A minibinder against the MxaH protein of Hyphomicrobiales

The surface this binder covers on MxaH protein is built from two neighboring helices and the loops around them. Between the helices lies a patch of oily and aromatic side chains, with arginines and a few acids around it, and the loops add glycines and a proline that offer mostly backbone and flat contact. The binder is a 69-residue helical protein. Every structure described here, and the direction of every change in binding, is computed; no measurement has confirmed any of it.

Target sequence, MxaH protein: MNTSPSSLARLALSAALALALAGCPGESEPEKRERVTAPESDAIARKTWLQPTDSTDPDVWLASRDAGADVPANAPAAKDWHGVLDEADDRFGETSRMIANRAVQLETMLGEIGIRETAREIIADFSTLAGKGSRAGFSDLCQHYYNLRTQGLDRTAALAALADEPALKSGKPTP

Starting binder sequence: MEMTVKELSKKIGEFLAKLREEGRMEDFKGNLEFEELQDLYWEIFINGGDVDEETYKKALELYEKLSKQ

Backbone model:
Amino acid sequence: MNTSPSSLARLALSAALALALAGCPGESEPEKRERVTAPESDAIARKTWLQPTDSTDPDVWLASRDAGADVPANAPAAKDWHGVLDEADDRFGETSRMIANRAVQLETMLGEIGIRETAREIIADFSTLAGKGSRAGFSDLCQHYYNLRTQGLDRTAALAALADEPALKSGKPTP
Amino acid sequence: MEMTVKELSKKIGEFLAKLREEGRMEDFKGNLEFEELQDLYWEIFINGGDVDEETYKKALELYEKLSKQ
């Protein structure tokens, strides 16, 4: 009957405890330069969403979230996210900023109902439903996917139901 | 006549759907006001229509401005 409430906070705070033990070898240490776990900036990593006027690149934001610390724009993780968002941008009518925001918010909402799916998985799944150039409605898919999952459909059934969604209809396809 | 939040949300959704159907979403990509309108539309969704007056007014302002282009 070890309760979880303060335990949930302890999980986040457990990361802080790990910070305290980071410093170690002397001078030409290749990785951990901090002797004291002086944290790198995490201002980007801590953002819960990107406002339209925010100049932060969505790929950097998502990579920083994954790392729990701000990563530079040229980091491999940020470049990987750039590719993911660029592919989605070719398929959805929303910008990369909006796609990132919706996927993160959906990830959070699903987590609140006990479903573990990452923003990356969400974007990848919805990208399989939308054709390149279709300019499908990513936000509409997020709304309907959440509703379907709350109704008890599993991932496969929910994605199958989305395949018939009007949000996947794009502008007039030229025959 | 004054629209409810739900009526405004429906109008925004219809506007976005029309743009998608007509292939015009690309015309608005990168437009900060358009992105803000879409963010407010999402905010209305996640709150079940329970948003404050400031959010409603901004969504209405952007909707009227953008839907008349």

In the starting model, helix 3 of the binder does much of the work. Its Trp42 lies against the target's Arg102, Gln105, Ser139, Cys142 and Gln143, Ile46 reaches the target's Met109, and the acids Glu35 and Asp39 pair with the target's Arg97 and Arg102. From helix 1, binder Arg20 forms a salt bridge with target Asp140, and in the loop before helix 3, binder Lys29 does the same with target Asp89.

The first round makes two edits, Glu21Arg in helix 1 and Tyr41His in helix 3. With both in place, binding to the target is predicted to be stronger than for the best design so far, so they are carried forward. Glu21 only grazes the target's Ser170 and Gly171, while Arg21 gains a backbone-to-backbone hydrogen bond with Gly171. Position 41 brushes target Gln143 before and after. The new hydrogen bond may help, but the two edits are not separated here.

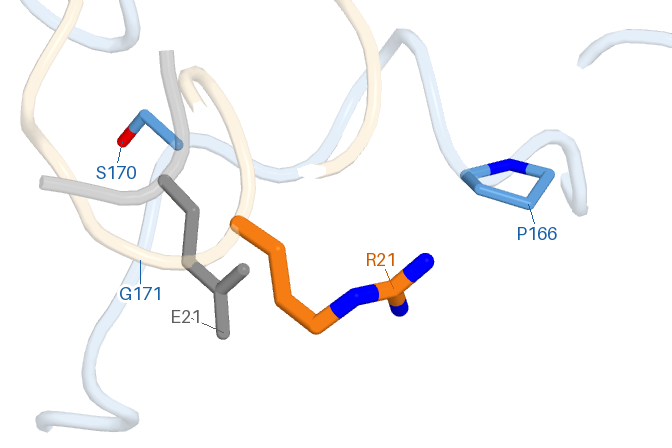
Close-up of Glu21Arg beside target residues Pro166, Ser170 and Gly171, with the old side chain in gray, the new one in orange and the target in blue. Only one of the repeated predictions is pictured each time, with dashes for its possible hydrogen bonds; the description keeps to bonds found in a majority of the models.

Next comes Gly23Ala, in the loop after helix 1. Gly23Ala — predicted call: no difference. The best design so far stays as it was. Gly23 has only a glancing contact with target Gly171, and Ala23 has no lasting one. One added methyl group at the edge of the interface probably has little to act on.

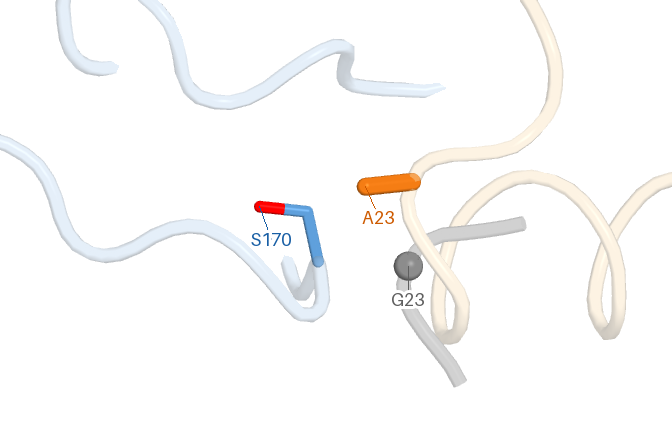
Close-up of Gly23Ala near target Ser170.

This round pairs Glu26Ile in helix 2 with Trp42Glu in helix 3. Under these edits, the predicted affinity of the binder moves sharply downward, and neither is kept. Before the change, Glu26 forms a salt bridge with target Arg135, and Trp42 covers the target's Trp49, Arg102, Gln105 and Cys142 while hydrogen bonding to Gln105. Afterward the model no longer settles on a dependable placement, so the new contacts cannot be read. A likely reason is that glutamate cannot replace the broad aromatic face of tryptophan, though the loss at position 26 may contribute.

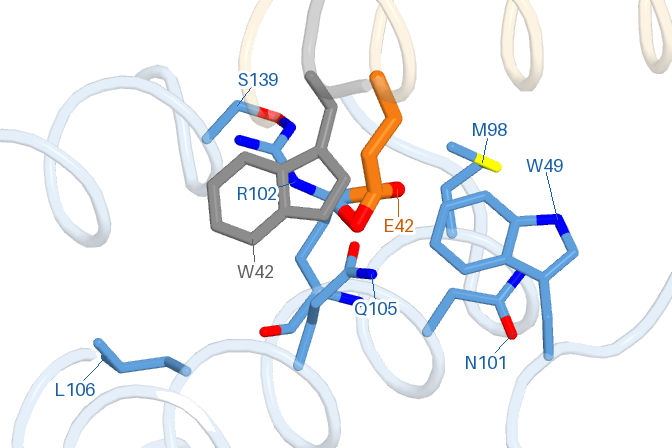
Close-up of Trp42Glu among target residues Trp49, Arg102, Gln105 and Ser139.

Arg21Glu is tried alone, returning helix 1 to its original residue at this position. With Arg21Glu, the binder appears, by prediction, to bind the target just as tightly, and the best design so far keeps Arg21. The backbone hydrogen bond with target Gly171 gives way to a passing contact. Reversing the charge without a clear effect suggests that this side chain matters little in this version of the binder.

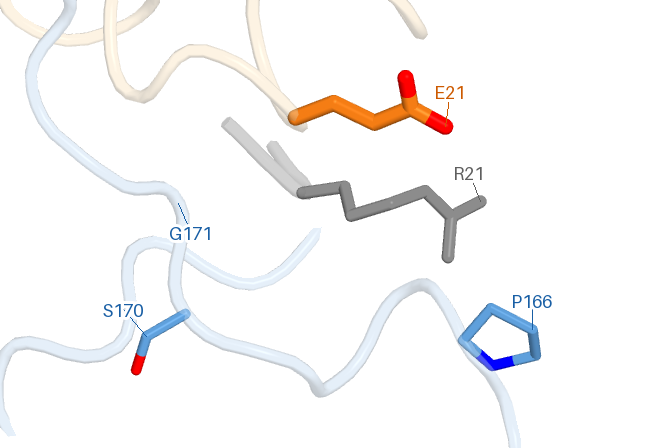
Close-up of Arg21Glu beside target residues Pro166, Ser170 and Gly171.

Two edits follow: Glu22Leu in helix 1 and Ile46Tyr in helix 3. Under the pair, predicted binding to the target is unaffected, and neither is carried forward. Glu22 has only a slight contact with target Gly171, which Leu22 does not hold. Ile46 rests against target Met109; Tyr46 does too, and adds Gln105. The larger aromatic ring probably keeps enough oily contact with the methionine to stand in for isoleucine here.

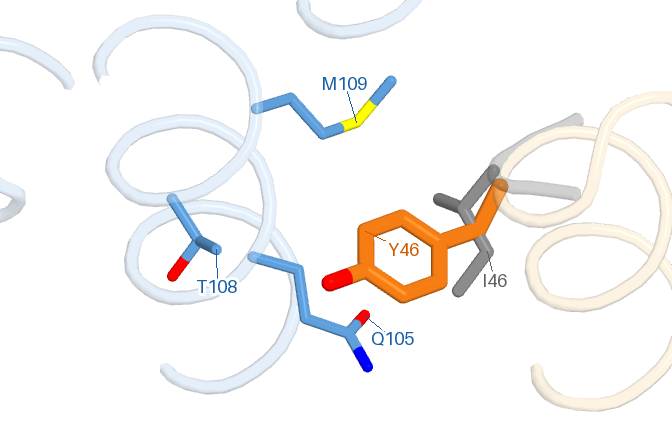
Close-up of Ile46Tyr near target residues Gln105, Thr108 and Met109.

The next edits are Arg21Val in helix 1 and Lys29Asp in the loop before helix 3. For this variant, the predicted binding affinity improves, and both edits join the best design so far. Val21 keeps the backbone hydrogen bond with target Gly171. Lys29 has no steady partner in the design being edited, whereas Asp29 forms a salt bridge with target Arg135. That pairing of opposite charges is a plausible source of the gain, although the edits arrive together.

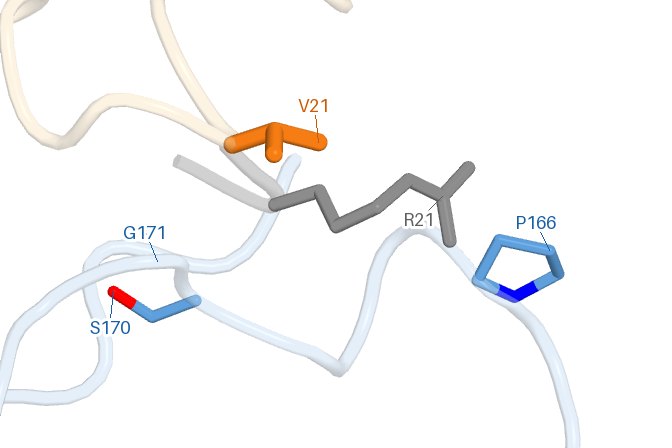
Close-up of Arg21Val beside target residues Pro166, Ser170 and Gly171.

Glu26Tyr in helix 2 is now combined with Ile46Asp in helix 3. With these edits in place, predicted binding to the target is far weaker than for the best design so far, which remains unchanged. Position 26 touches target Arg135 lightly in both versions, and position 46 stays against target Met109. Binder Arg20 even gains contact with target Gly137, and Trp42 with Met109. The contact list therefore does not show the loss, but an acid set against an oily methionine is a likely part of it.

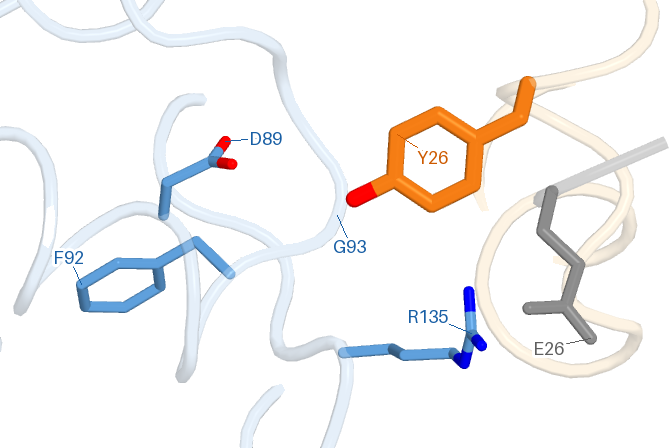
Close-up of Glu26Tyr near target residues Asp89, Phe92, Gly93 and Arg135.

This round changes two acids close together, with Glu26Leu in helix 2 and Asp29His in the following loop. Glu26Leu with Asp29His — predicted call: much worse. Neither is kept. Leu26 now lies against target Arg135, but the salt bridge from Asp29 to that arginine is gone, and His29 rests on target Thr95 instead. Binder Arg20 gains a salt bridge with target Glu94 and contact with Gly137, evidently without making up the difference. Removing both acids near a positive arginine probably costs favorable charge pairing.

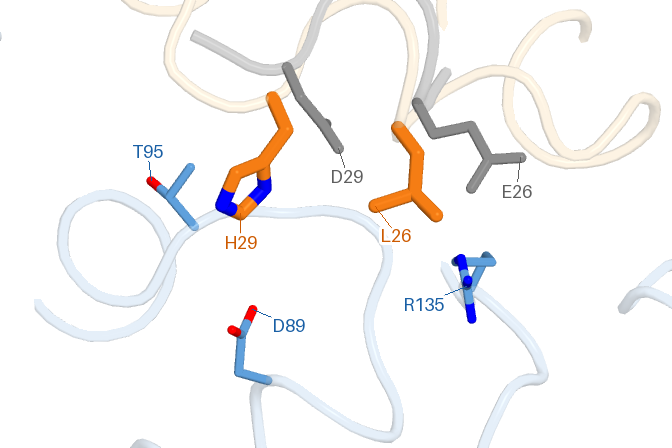
Close-up of Asp29His and Glu26Leu around target residues Asp89, Thr95 and Arg135.

Asp29Leu in the loop is tested with Glu36Asn in helix 3. Under these edits, the predicted affinity of the binder moves downward, and the best design so far stands. Leu29 has no steady contact where Asp29 had its salt bridge with target Arg135; position 36 has none before or after. New contacts from binder Arg20 to target Gly137, and from Trp42 to Ser139, do not offset this. An uncharged leucine cannot pair with the arginine, which probably explains some of the decline.

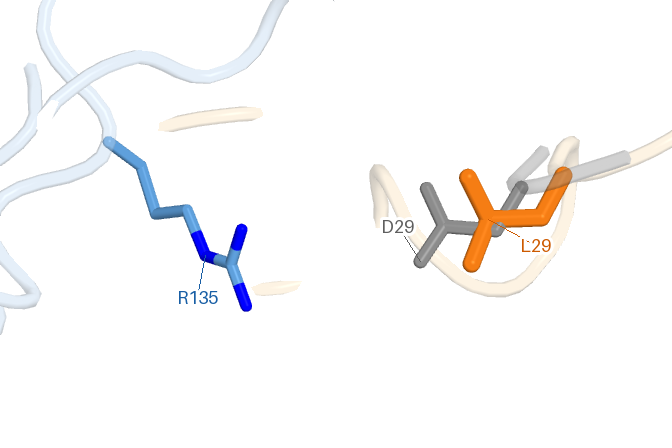
Close-up of Asp29Leu near target Arg135.

Arg20His in helix 1 now joins Glu26Asp in helix 2. With the two edits, the binder appears, by prediction, to bind the target just as tightly, so neither is carried forward. The modelled pose shifts. His20 lies against the target's Gly93, Glu94, Ala136 and Gly137, and its side chain hydrogen bonds to the backbone of Arg135 and Ala136. Asp26 forms a salt bridge with target Arg135 as Asp29 loses its own. One acid perhaps stands in for the other, which would fit the even result.

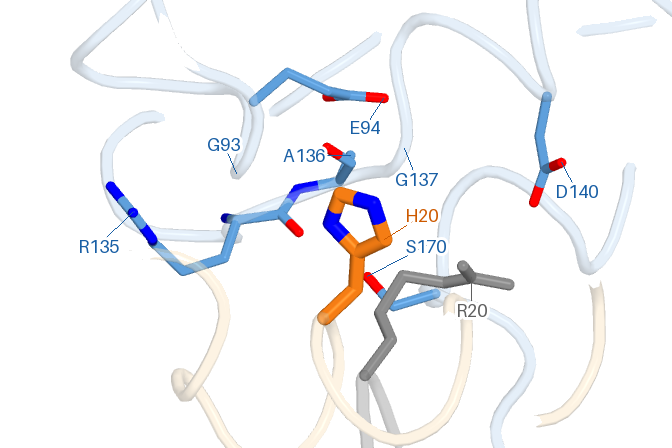
Close-up of Arg20His among target residues Glu94, Arg135, Gly137 and Asp140.

Two larger side chains in helix 3 are cut back, with Glu35Ala and Phe45Gly. Under the pair, predicted binding to the target is better, and both edits are carried forward. Yet much appears to be given up: Glu35's salt bridge with target Arg97, and Phe45's contact with the target's Met109, Gln143 and Tyr146. Asp29 and Asp39 also lose salt bridges. In the shifted pose, Ala35 meets target Pro52, and binder Arg20 gains Gly93 and Gly137. The contacts do not fully explain the gain; smaller side chains may let the binder sit differently.

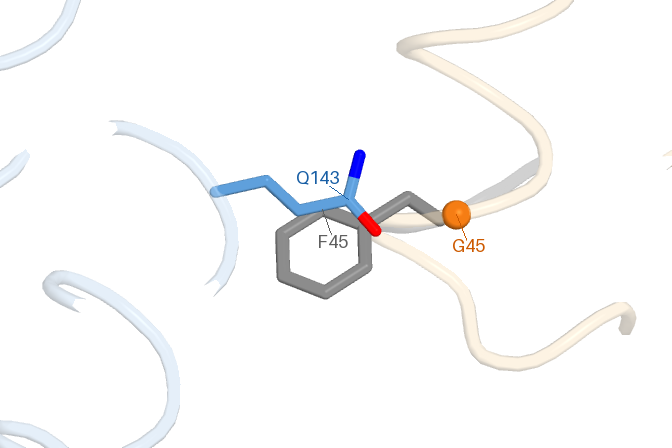
Close-up of Phe45Gly near target Gln143, with the old binder laid onto the new pose.

Leu32Asn and Ala35Leu both fall in the early part of helix 3. For this variant, the predicted binding affinity holds steady, and the best design so far stays as it was. Leu32 sits on target Pro52, and Asn32 has no lasting contact there. Leu35 touches the same proline, as Ala35 already does. Moving the leucine from one position to the other may keep a similar amount of oily surface near the proline, which would fit the result.

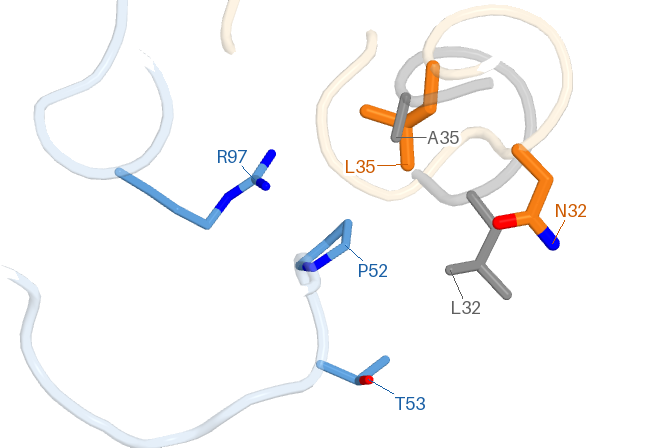
Close-up of Ala35Leu and Leu32Asn around target residues Pro52, Thr53 and Arg97.

Helix 1 takes two neighboring edits, Arg20His and Val21Arg. With both in place, predicted binding to the target is far weaker than for the best design so far, and neither is kept. In that design Arg20 lies along the target's Gly93, Glu94, Ala136 and Gly137 and forms a salt bridge with Asp140, while Val21 only skims Arg135. The variant gives no pose clear enough to read. Histidine is shorter and less reliably charged than arginine, so losing the pairing with Asp140 may matter, but the edits are not separated.

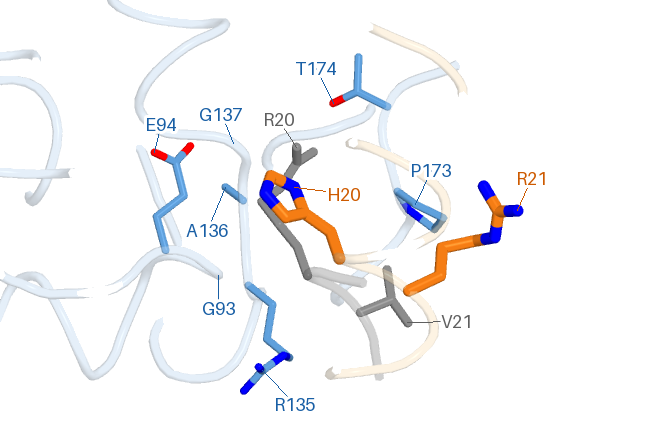
Close-up of Arg20His and Val21Arg near target residues Gly93, Glu94, Arg135 and Gly137.

Two tyrosines enter helix 3 through Trp42Tyr and Ile46Tyr. Trp42Tyr with Ile46Tyr — predicted call: much worse. The best design so far is unchanged. Trp42 covers the target's Arg102, Gln105, Met109, Cys142 and Gln143; Tyr42 keeps the first two and makes a backbone hydrogen bond to Gln143. Tyr46 holds Met109 and reaches Tyr146 but gives up Gln143. Binder Arg20 also loses its salt bridge with target Asp140. The reduced aromatic contact at position 42 is a likely part of the loss.

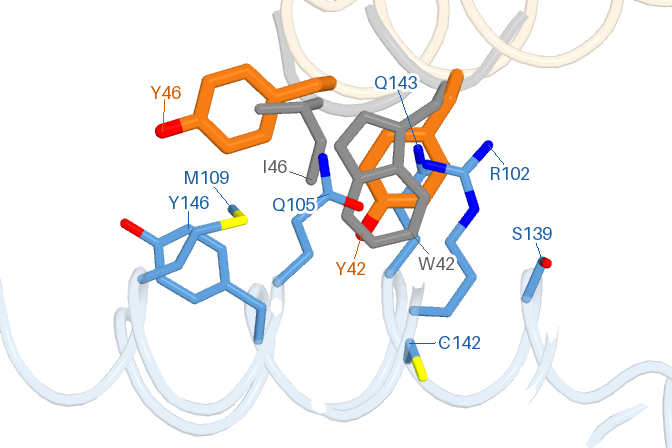
Close-up of Trp42Tyr and Ile46Tyr among target residues Arg102, Met109, Cys142 and Tyr146.

Val21Arg returns in helix 1, this time with Trp42Phe in helix 3. Under these edits, the predicted affinity of the binder moves upward, and both are carried forward. Phe42 touches the same five target residues as Trp42: Arg102, Gln105, Met109, Cys142 and Gln143. Arg21 rests against target Gly171, where Val21 only skimmed Arg135. Phenylalanine appears to supply the oily ring this patch accepts, but the gain cannot be assigned to either edit alone.

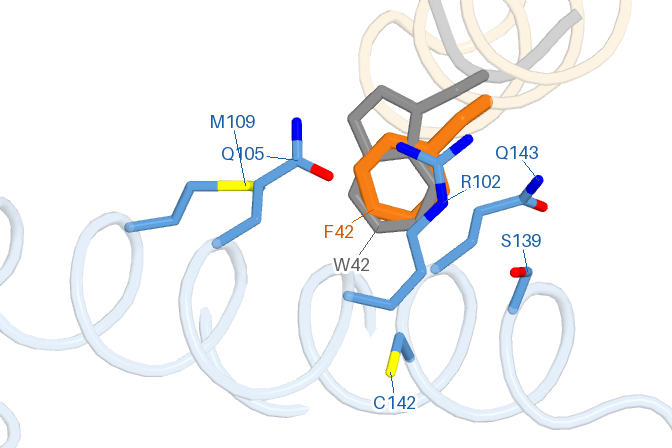
Close-up of Trp42Phe among target residues Arg102, Gln105, Met109, Cys142 and Gln143.

A single edit, Ile46Val, trims helix 3 by one carbon. With Ile46Val, the binder appears, by prediction, to bind the target more tightly, and the edit is carried forward. Val46 meets the same target residues as Ile46: Met109, Gln143 and Tyr146. Binder Asp39 also gains contact with target Trp49. These small differences do not clearly explain the gain, though valine may simply fit the space a little better.

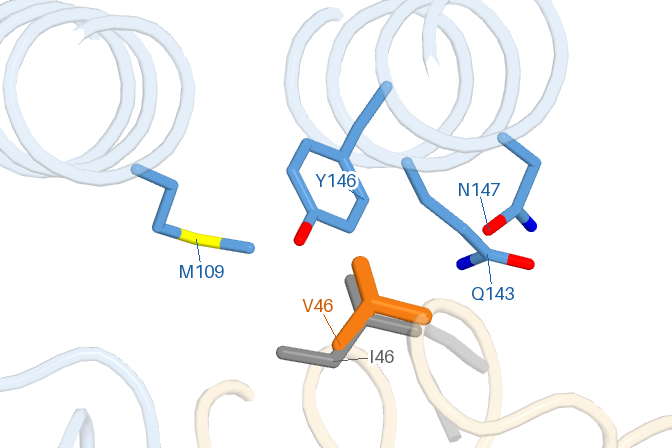
Close-up of Ile46Val near target residues Met109, Gln143 and Tyr146.

Ala17Ser in helix 1 is paired with Phe42Gln in helix 3. Under the two edits, predicted binding to the target is much worse, and the best design so far stays in place. Ala17 has only a light contact with target Ser170, whereas Phe42 covers the five-residue patch from Arg102 to Gln143. The variant yields no trustworthy pose. Replacing an aromatic ring with a polar, flexible glutamine probably removes much of the oily contact there.

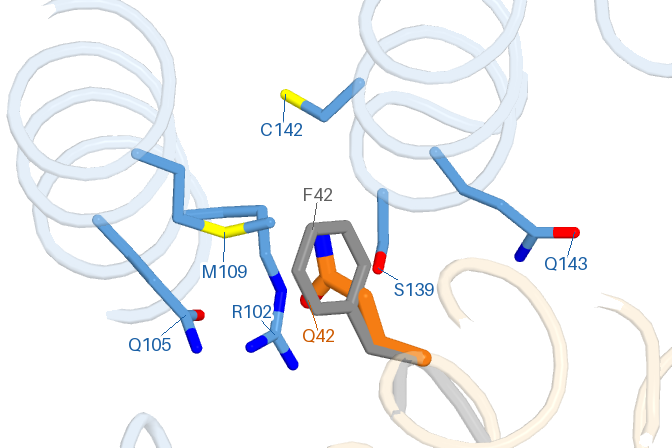
Close-up of Phe42Gln near target residues Arg102, Gln105, Met109 and Cys142, with the variant laid onto the earlier design's pose.

Arg21His in helix 1 comes with Ala35Pro in helix 3. For this variant, the predicted binding affinity declines, and neither edit is kept. Arg21 makes a backbone hydrogen bond to target Arg135, and its side chain bonds to the backbone of Ser170. His21 instead bonds to the backbone of Gly171 and still touches all three residues. Pro35 sits on target Pro52. Since the contacts largely survive, strain from a proline within a helix is one possible reason.

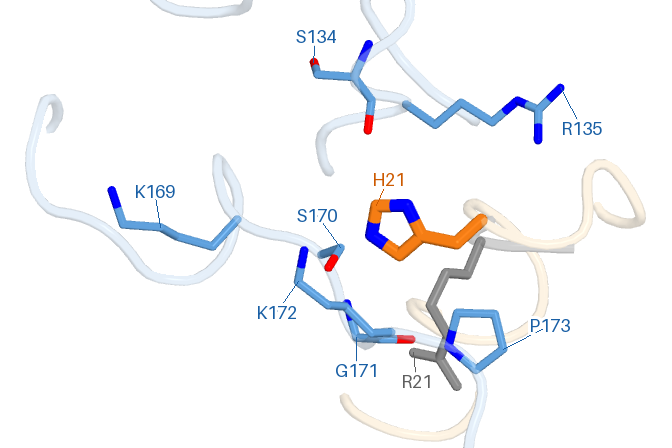
Close-up of Arg21His among target residues Arg135, Ser170 and Gly171.

The best design overall is therefore the one completed by Ile46Val. Its binding is predicted to be far better than that of the starting binder.

Final binder sequence: MEMTVKELSKKIGEFLAKLRREGRMEDFDGNLEFAELQDLHFEIGVNGGDVDEETYKKALELYEKLSKQ

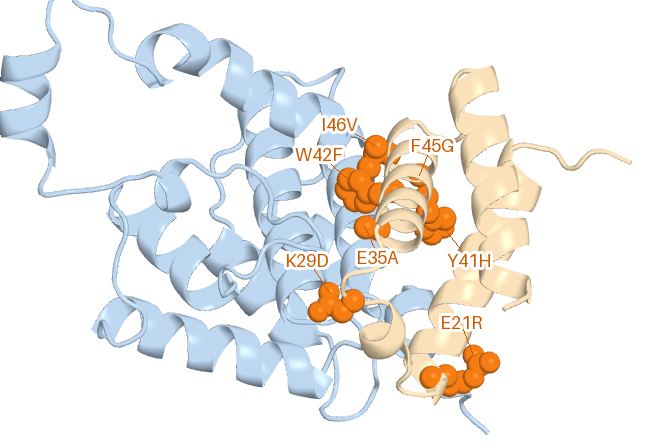
The whole final complex, with the target in pale blue, the binder in pale orange and the side chains that differ from the start as orange spheres.

What the predictions favor on this target begins with position 42 in helix 3. It needs an oily aromatic side chain against the target's Arg102, Gln105, Met109, Cys142 and Gln143. Tryptophan and phenylalanine both serve, while tyrosine, glutamate and glutamine each appear in pairs that lose heavily. Position 46, facing Met109, Gln143 and Tyr146, favors a compact branched side chain: valine improves on isoleucine by itself. Tyrosine there gives mixed results, and aspartate falls in a losing pair.

Around the loops, charge seems to count. Arginine at position 20 reaches the target's glycine-rich loops and Asp140; histidine is tolerated in one pairing but not in another. Aspartate at position 29 is favored over leucine and histidine, though always with a second edit present, and in the final model it pairs with target Arg97. An acid at position 26 also looks safer than isoleucine, leucine or tyrosine, with the same doubt.

Position 21 is more forgiving, as glutamate and arginine perform alike when compared directly. Small residues at 35 and 45 arrive together in a gain, so their separate value is unknown; in the final model, the backbone of Gly45 hydrogen bonds to target Asn147. The main things to avoid are polar or charged replacements in the oily patch at 42, an acid at 46, and loss of the acid at 29.